We start with a nanobody of 112 residues, and the first thing to say about how it sits is that it has no reliably predicted position on its target. That target is a Gp5/Type VI secretion system Vgr protein OB-fold domain-containing protein from unclassified Chloroflexota, possibly just one domain of it.

Here is the target: MIDQALDTSIADLSEQSSSRFWGKYRGLVQSVKDDDRLGRITVLVPSVYGDEESPPALPAWPFAGDKHGFVFLPEKGDGVWIEFEGGDPSLPIWSGAWFAKKEMPDEAAEKKRVLISSAGLKVILDDDDTKLQLLNGDKGEITIAKDGITIRFGSTKIVLDDSGVAINGTAMTVKT

And here is the starting nanobody: EVQLVESGGGLVQAGGSLRLSCVASGIMSDDYFMAWYRQPPGNERDWVATIYRYFEEYADSVKGRFTVSRDNAKNTLYLQMNSLEPEDTATYYCWDFGRKIWGQGTLVTVSS

All the structures and binding effects you will see are computed estimates that experiments would have to confirm. Residues are numbered sequentially along each chain, without an antibody numbering scheme. Each variant is built on, and compared with, the best design so far, which I call the reference.

## Variant 1: E57Y

The predicted effect of E57Y on affinity is detrimental. This change in the binder's CDR2 replaces a negative charge with an aromatic ring. Neither version settles into a dependable pose, so there are no contacts to explain the decline. We keep the starting design.

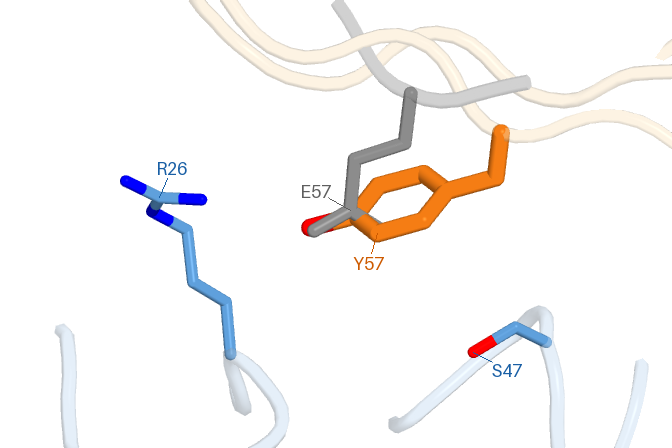
The E57Y change near target R26 and S47, with the old side chain in gray, the new one in orange and target residues in blue. Throughout, dashed lines are the polar contacts of just the one model drawn; the description keeps to bonds found in a majority of the models.

## Variant 2: W95N

What happens to predicted binding with W95N is that it goes down. In CDR3, a large aromatic side chain gives way to a small polar amide. The placement is still uncertain, so we cannot tie the loss to any part of the target. The tryptophan stays.

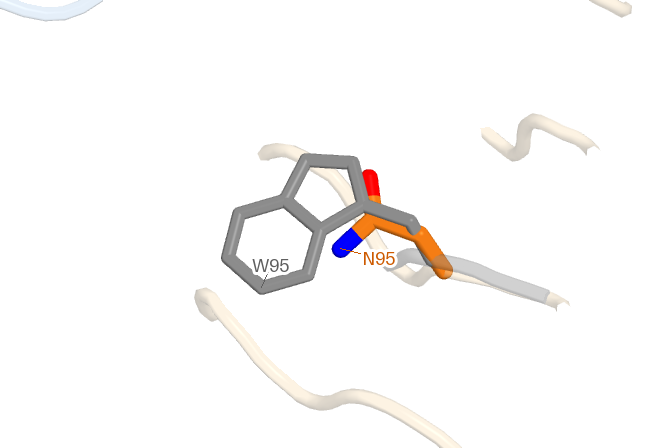
The W95N change, with the old binder overlaid on the new pose and no target residue near enough to draw.

## Variant 3: Y32L+G98N

Against the target, Y32L+G98N makes for a better binder in the prediction, and we now have a pose we can read. L32, in CDR1, makes no consistent contact, while N98, in CDR3, only grazes target K76.

So little contact hardly explains the gain. Perhaps the changes help shape the loops, since replacing glycine generally restricts a backbone, but they arrive together and neither can take the credit alone. This is our new reference.

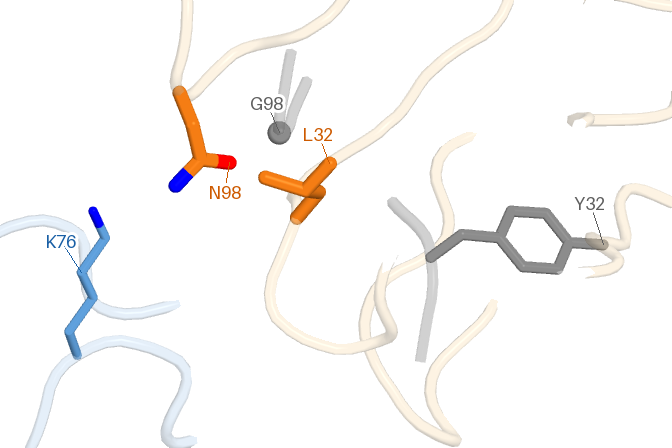
The Y32L+G98N changes, shown with target K76.

## Variant 4: T50H+F55M

If you make T50H+F55M in this binder, predicted binding drops sharply. Both positions are in CDR2. In the reference, T50 lightly brushes target L28 and P46, and F55 lies against target R26, L28 and W98. The variant has no trustworthy pose.

A flat ring suits a patch made of leucine, tryptophan and the long arm of arginine, and flexible methionine may cover it less well. Histidine might also crowd the space around position 50. We cannot separate those possibilities, and we keep neither change.

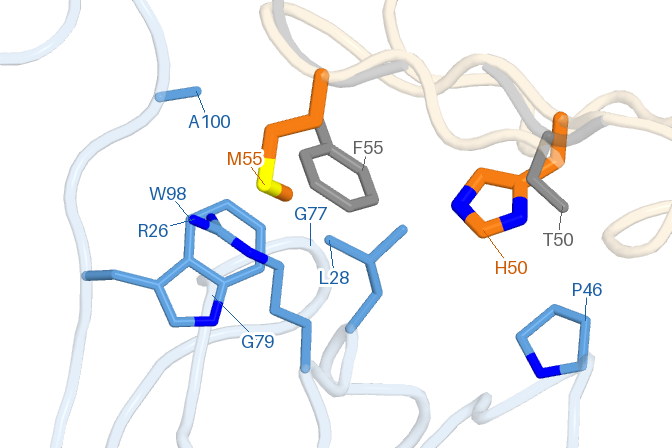
The T50H+F55M changes overlaid on the reference pose, with target residues including R26, L28, P46 and W98.

## Variant 5: Y52H

Incorporating Y52H is expected to reduce affinity greatly. The binder's Y52, in CDR2, rests on L28 and G77, both in strands of the target. With histidine there, the model can no longer place the binder with confidence.

Glycine has no side chain, so a broad ring can lie close to its backbone while also covering the leucine. Histidine is smaller and more polar, and probably does that job poorly. The reference stands.

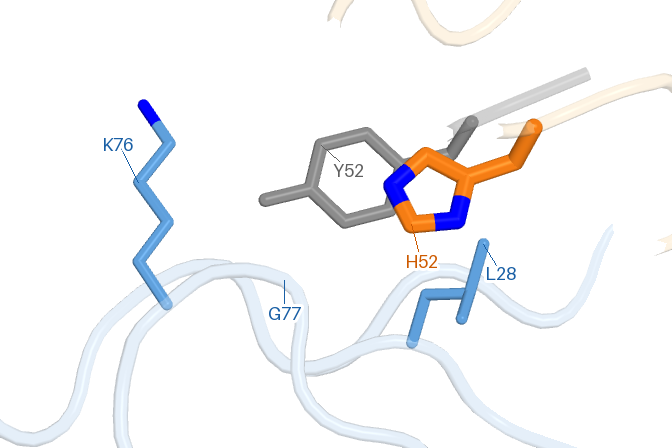
The Y52H change beside target L28, K76 and G77.

## Variant 6: R53K

The summary for R53K is a large predicted setback. R53, also in CDR2, makes only glancing contact with target E103, yet with lysine the pose becomes unreliable.

Notice that the positive charge is still there. Arginine's flat, branched tip may help hold the loop in shape, but such a faint contact does not account for so large an effect. We keep arginine.

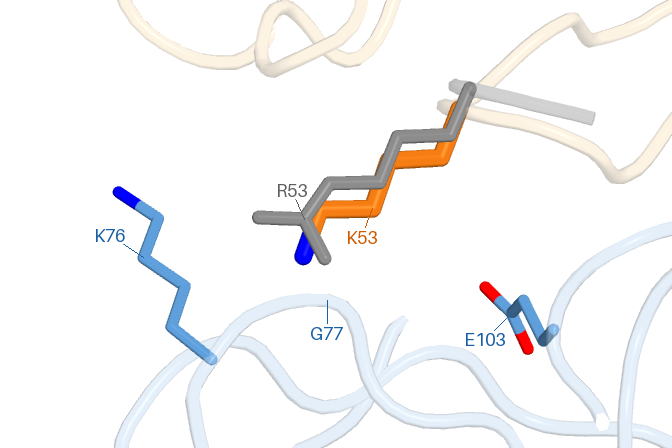
The R53K change superimposed on the reference pose, with target K76, G77 and E103.

## Variant 7: F97Y

The computed effect of F97Y on affinity is beneficial. In CDR3, F97 sits against target L44, P46 and D51. Tyrosine keeps L44 and D51, gives up P46, and adds a hydrogen bond to the backbone of target G50.

This site pairs a hydrophobic strand residue with the polar edge of a loop. Tyrosine offers a ring for one and a hydroxyl for the other, and the new bond is the likely source of the gain. F97Y joins the reference.

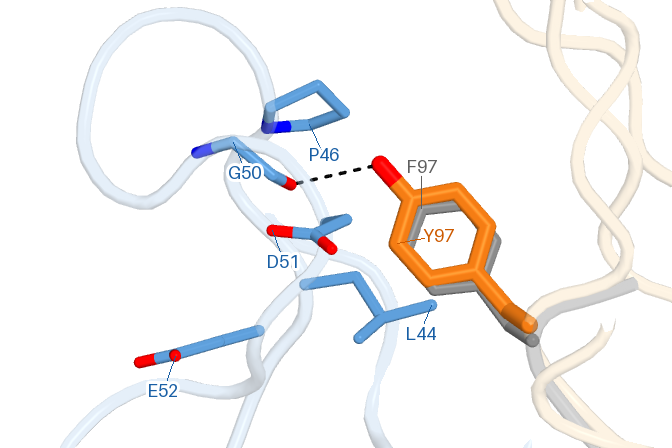
The F97Y change among target L44, P46, G50, D51 and E52.

## Variant 8: Y52H

With Y52H on this updated reference, what happens to predicted binding is that it falls steeply. The tyrosine is still lying across target L28 and G77, and histidine again leaves us without a credible pose. The extra hydrogen bond from CDR3 apparently cannot compensate, so Y52 stays.

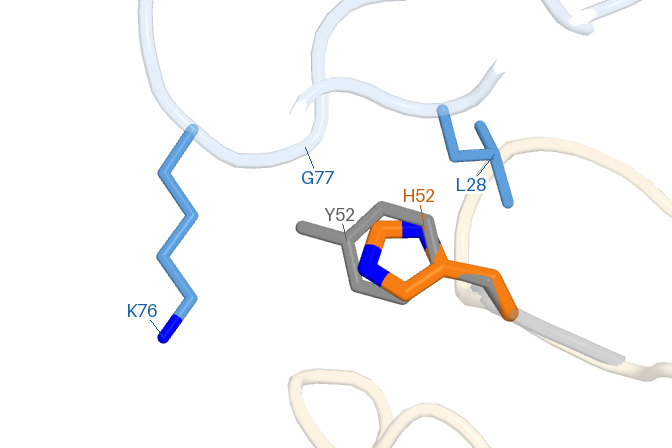
The Y52H change laid onto the reference pose, near target L28, K76 and G77.

## Variant 9: Y54F

Against the target, Y54F is predicted to make for a much worse binder. Y54, in CDR2, leans on K102 in a target loop. Remove just its hydroxyl and the binder has no dependable placement.

We see no hydrogen bond from that hydroxyl to the target, so the contacts leave this unexplained. A wholly nonpolar ring may be a poor match for these charged surroundings. We hold on to the tyrosine.

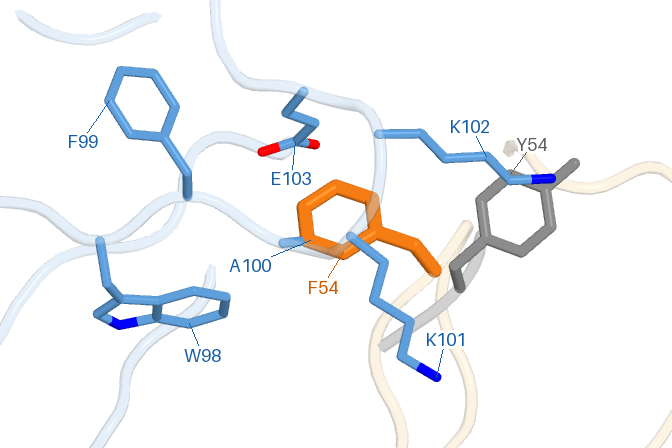
The Y54F change overlaid on the reference pose, beside the target stretch from W98 to E103.

## Variant 10: F33V

If you make F33V, modelled binding goes up. In CDR1, F33 touches target L28, L44 and G77. Valine keeps both leucines and lets go of the glycine.

So the smaller side chain does better while touching less. My inference is that compact valine supplies the hydrophobic surface the leucines need, and leaves more room around target G77, which the binder's Y52 also contacts. We carry F33V forward.

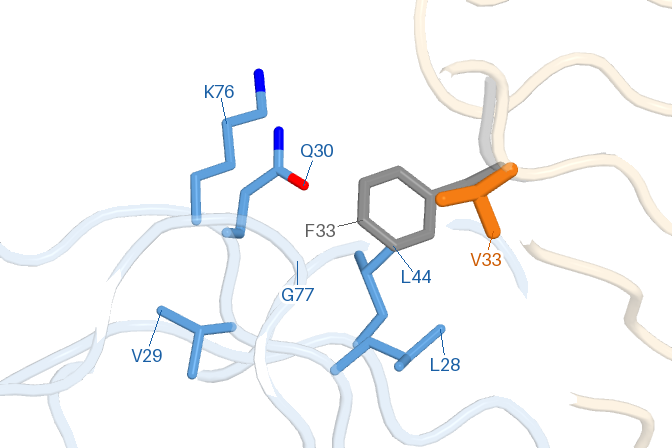
The F33V change, with target residues including L28, L44 and G77.

## Variant 11: Y52H

Incorporating Y52H alongside V33 is predicted to cut affinity severely. Once more we go from a tyrosine seated on target L28 and G77 to no reliable pose. Trimming position 33 does not make histidine acceptable here, and the reference is unchanged.

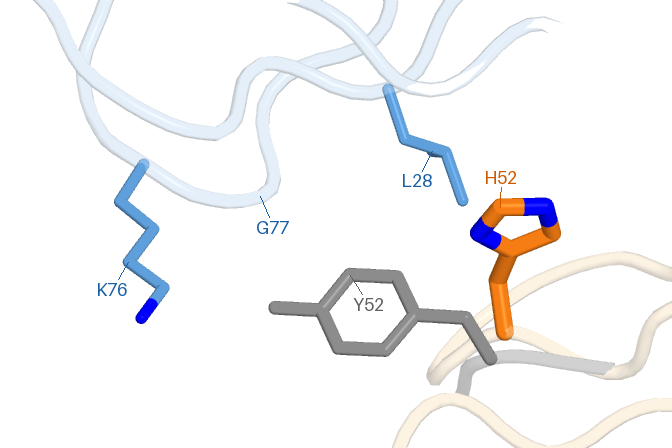
The Y52H change superimposed on the reference pose, with target L28, K76 and G77.

## Variant 12: Y54N

The summary for Y54N is an essentially neutral change in predicted binding. In the current reference, Y54 lies against target K101 and K102. Asparagine loses K102, keeps K101, and forms a hydrogen bond to the K101 backbone.

That bond plausibly offsets the lost ring. Set beside Y54F, this suggests that a polar group matters more here than aromaticity, although the two changes are made on different references. With no clear gain, we keep Y54.

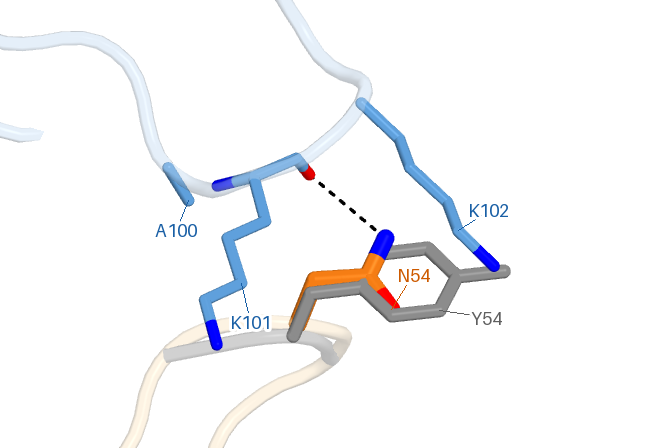
The Y54N change next to target A100, K101 and K102.

## Variant 13: W95Q

The predicted effect of W95Q on affinity is strongly detrimental. The binder's W95 presses against target D51, and glutamine replaces that packing with a hydrogen bond to the same residue.

But look at the rest of the interface. The binder's V33 loses target L28, and its Y97 loses both the packing and the backbone hydrogen bond at target G50. Tryptophan's bulk seems to support these other contacts, which would also fit the earlier decline with asparagine. W95 stays.

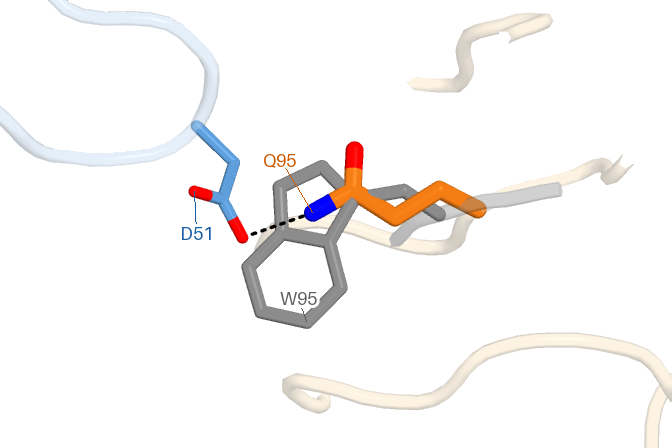
The W95Q change beside target D51.

## Variant 14: Y52G

What happens to computed binding with Y52G is that it plunges. Glycine removes the whole side chain that covers target L28 and G77, and no convincing pose remains. It may loosen CDR2 as well. Since both histidine and glycine fare badly, the simplest reading is that this spot needs tyrosine's broad surface. The reference holds.

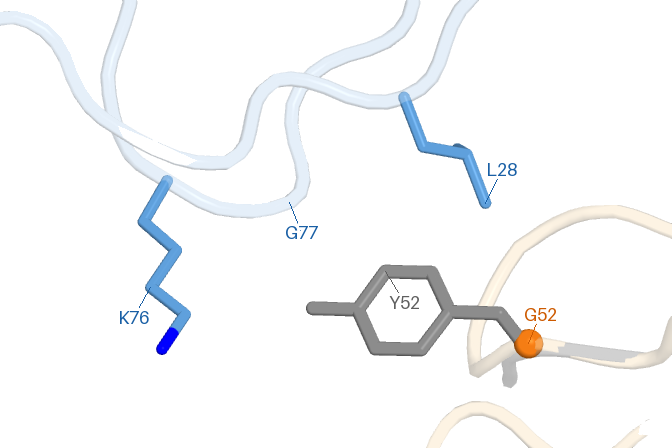
The Y52G change laid onto the reference pose, near target L28, K76 and G77.

## Variant 15: M28L+Y52H

Against the target, M28L+Y52H makes for a far worse binder in the model. The binder's M28, in CDR1, has no stable contact to begin with, whereas its Y52 covers target L28 and G77. The variant cannot be placed reliably.

Y52H alone does comparable damage on this same reference, so it is enough to explain the result. M28L offers no visible rescue, and its own effect is unknown. We take neither.

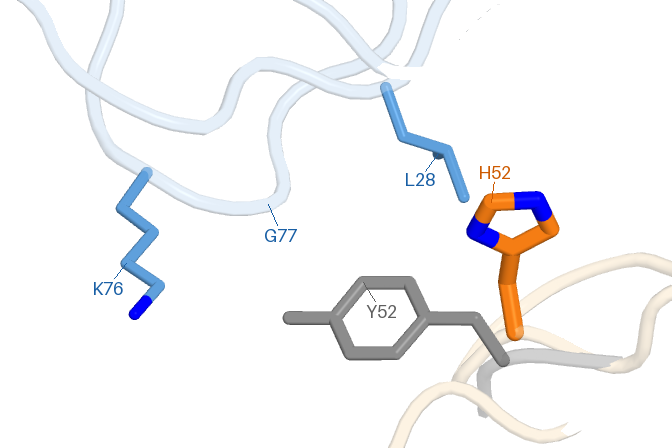
The M28L+Y52H variant overlaid on the reference pose, with target L28, K76 and G77.

## Variant 16: Y97T

If you make Y97T, expected binding goes down a long way. Y97 packs against target L44, G50 and D51 and hydrogen-bonds to the G50 backbone. Threonine retains only L44.

It has a hydroxyl too, but is presumably too short to reach the loop. Taken with F97Y, this suggests the position needs both the ring's reach and a polar tip. We keep Y97.

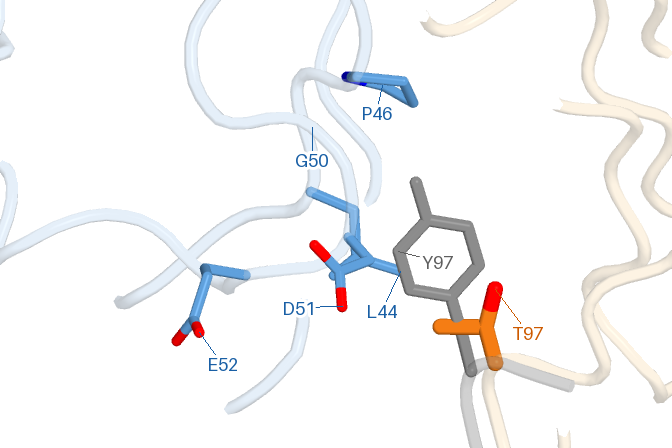
The Y97T change among target L44, P46, G50, D51 and E52.

## What this target wants

The best design overall is variant 10, which carries Y32L+F33V+F97Y+G98N. It is predicted to bind far better than the start, and its modelled interface is confident.

Here is its sequence: EVQLVESGGGLVQAGGSLRLSCVASGIMSDDLVMAWYRQPPGNERDWVATIYRYFEEYADSVKGRFTVSRDNAKNTLYLQMNSLEPEDTATYYCWDYNRKIWGQGTLVTVSS

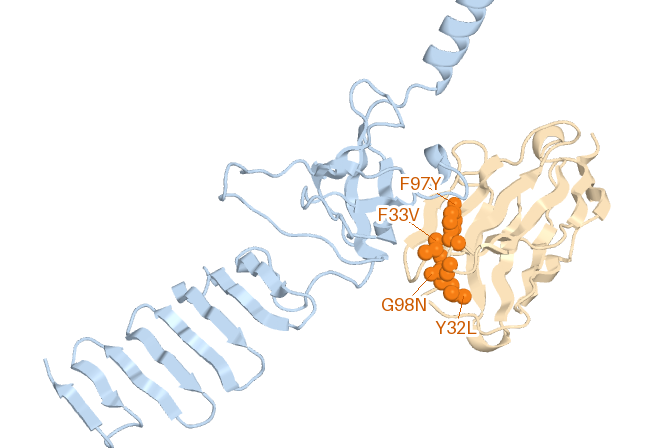
The whole final complex, with the target in pale blue, the binder in pale orange and the side chains that differ from the start as orange spheres.

On the target's strands, the predictions favor hydrophobic cover of the right size. That means compact valine at binder position 33 against L28 and L44, and tyrosine at 52 across L28 and G77. The binder's F55 covers target R26, L28 and W98, though we never change it alone.

Around target G50 and D51, they favor large aromatics: tryptophan at binder position 95, and tyrosine at 97 with its bond to the backbone. The framework contributes here too, through residues we never vary. The binder's Y37 packs on G50 and D51 and hydrogen-bonds to their backbone, its W102 meets D51, and its W47 rests on the helical P46 and S47 nearby.

Beside target K101 and K102, they favor a side chain with a polar group at binder position 54, either tyrosine or asparagine. They also favor keeping the binder's R53 and the L32 and N98 pair, for reasons the contacts do not reveal.

Finally, the predictions argue against shrinking binder positions 52, 95 or 97, against phenylalanine at 54 or lysine at 53, and against trading a well-seated ring for a lone hydrogen bond to target D51.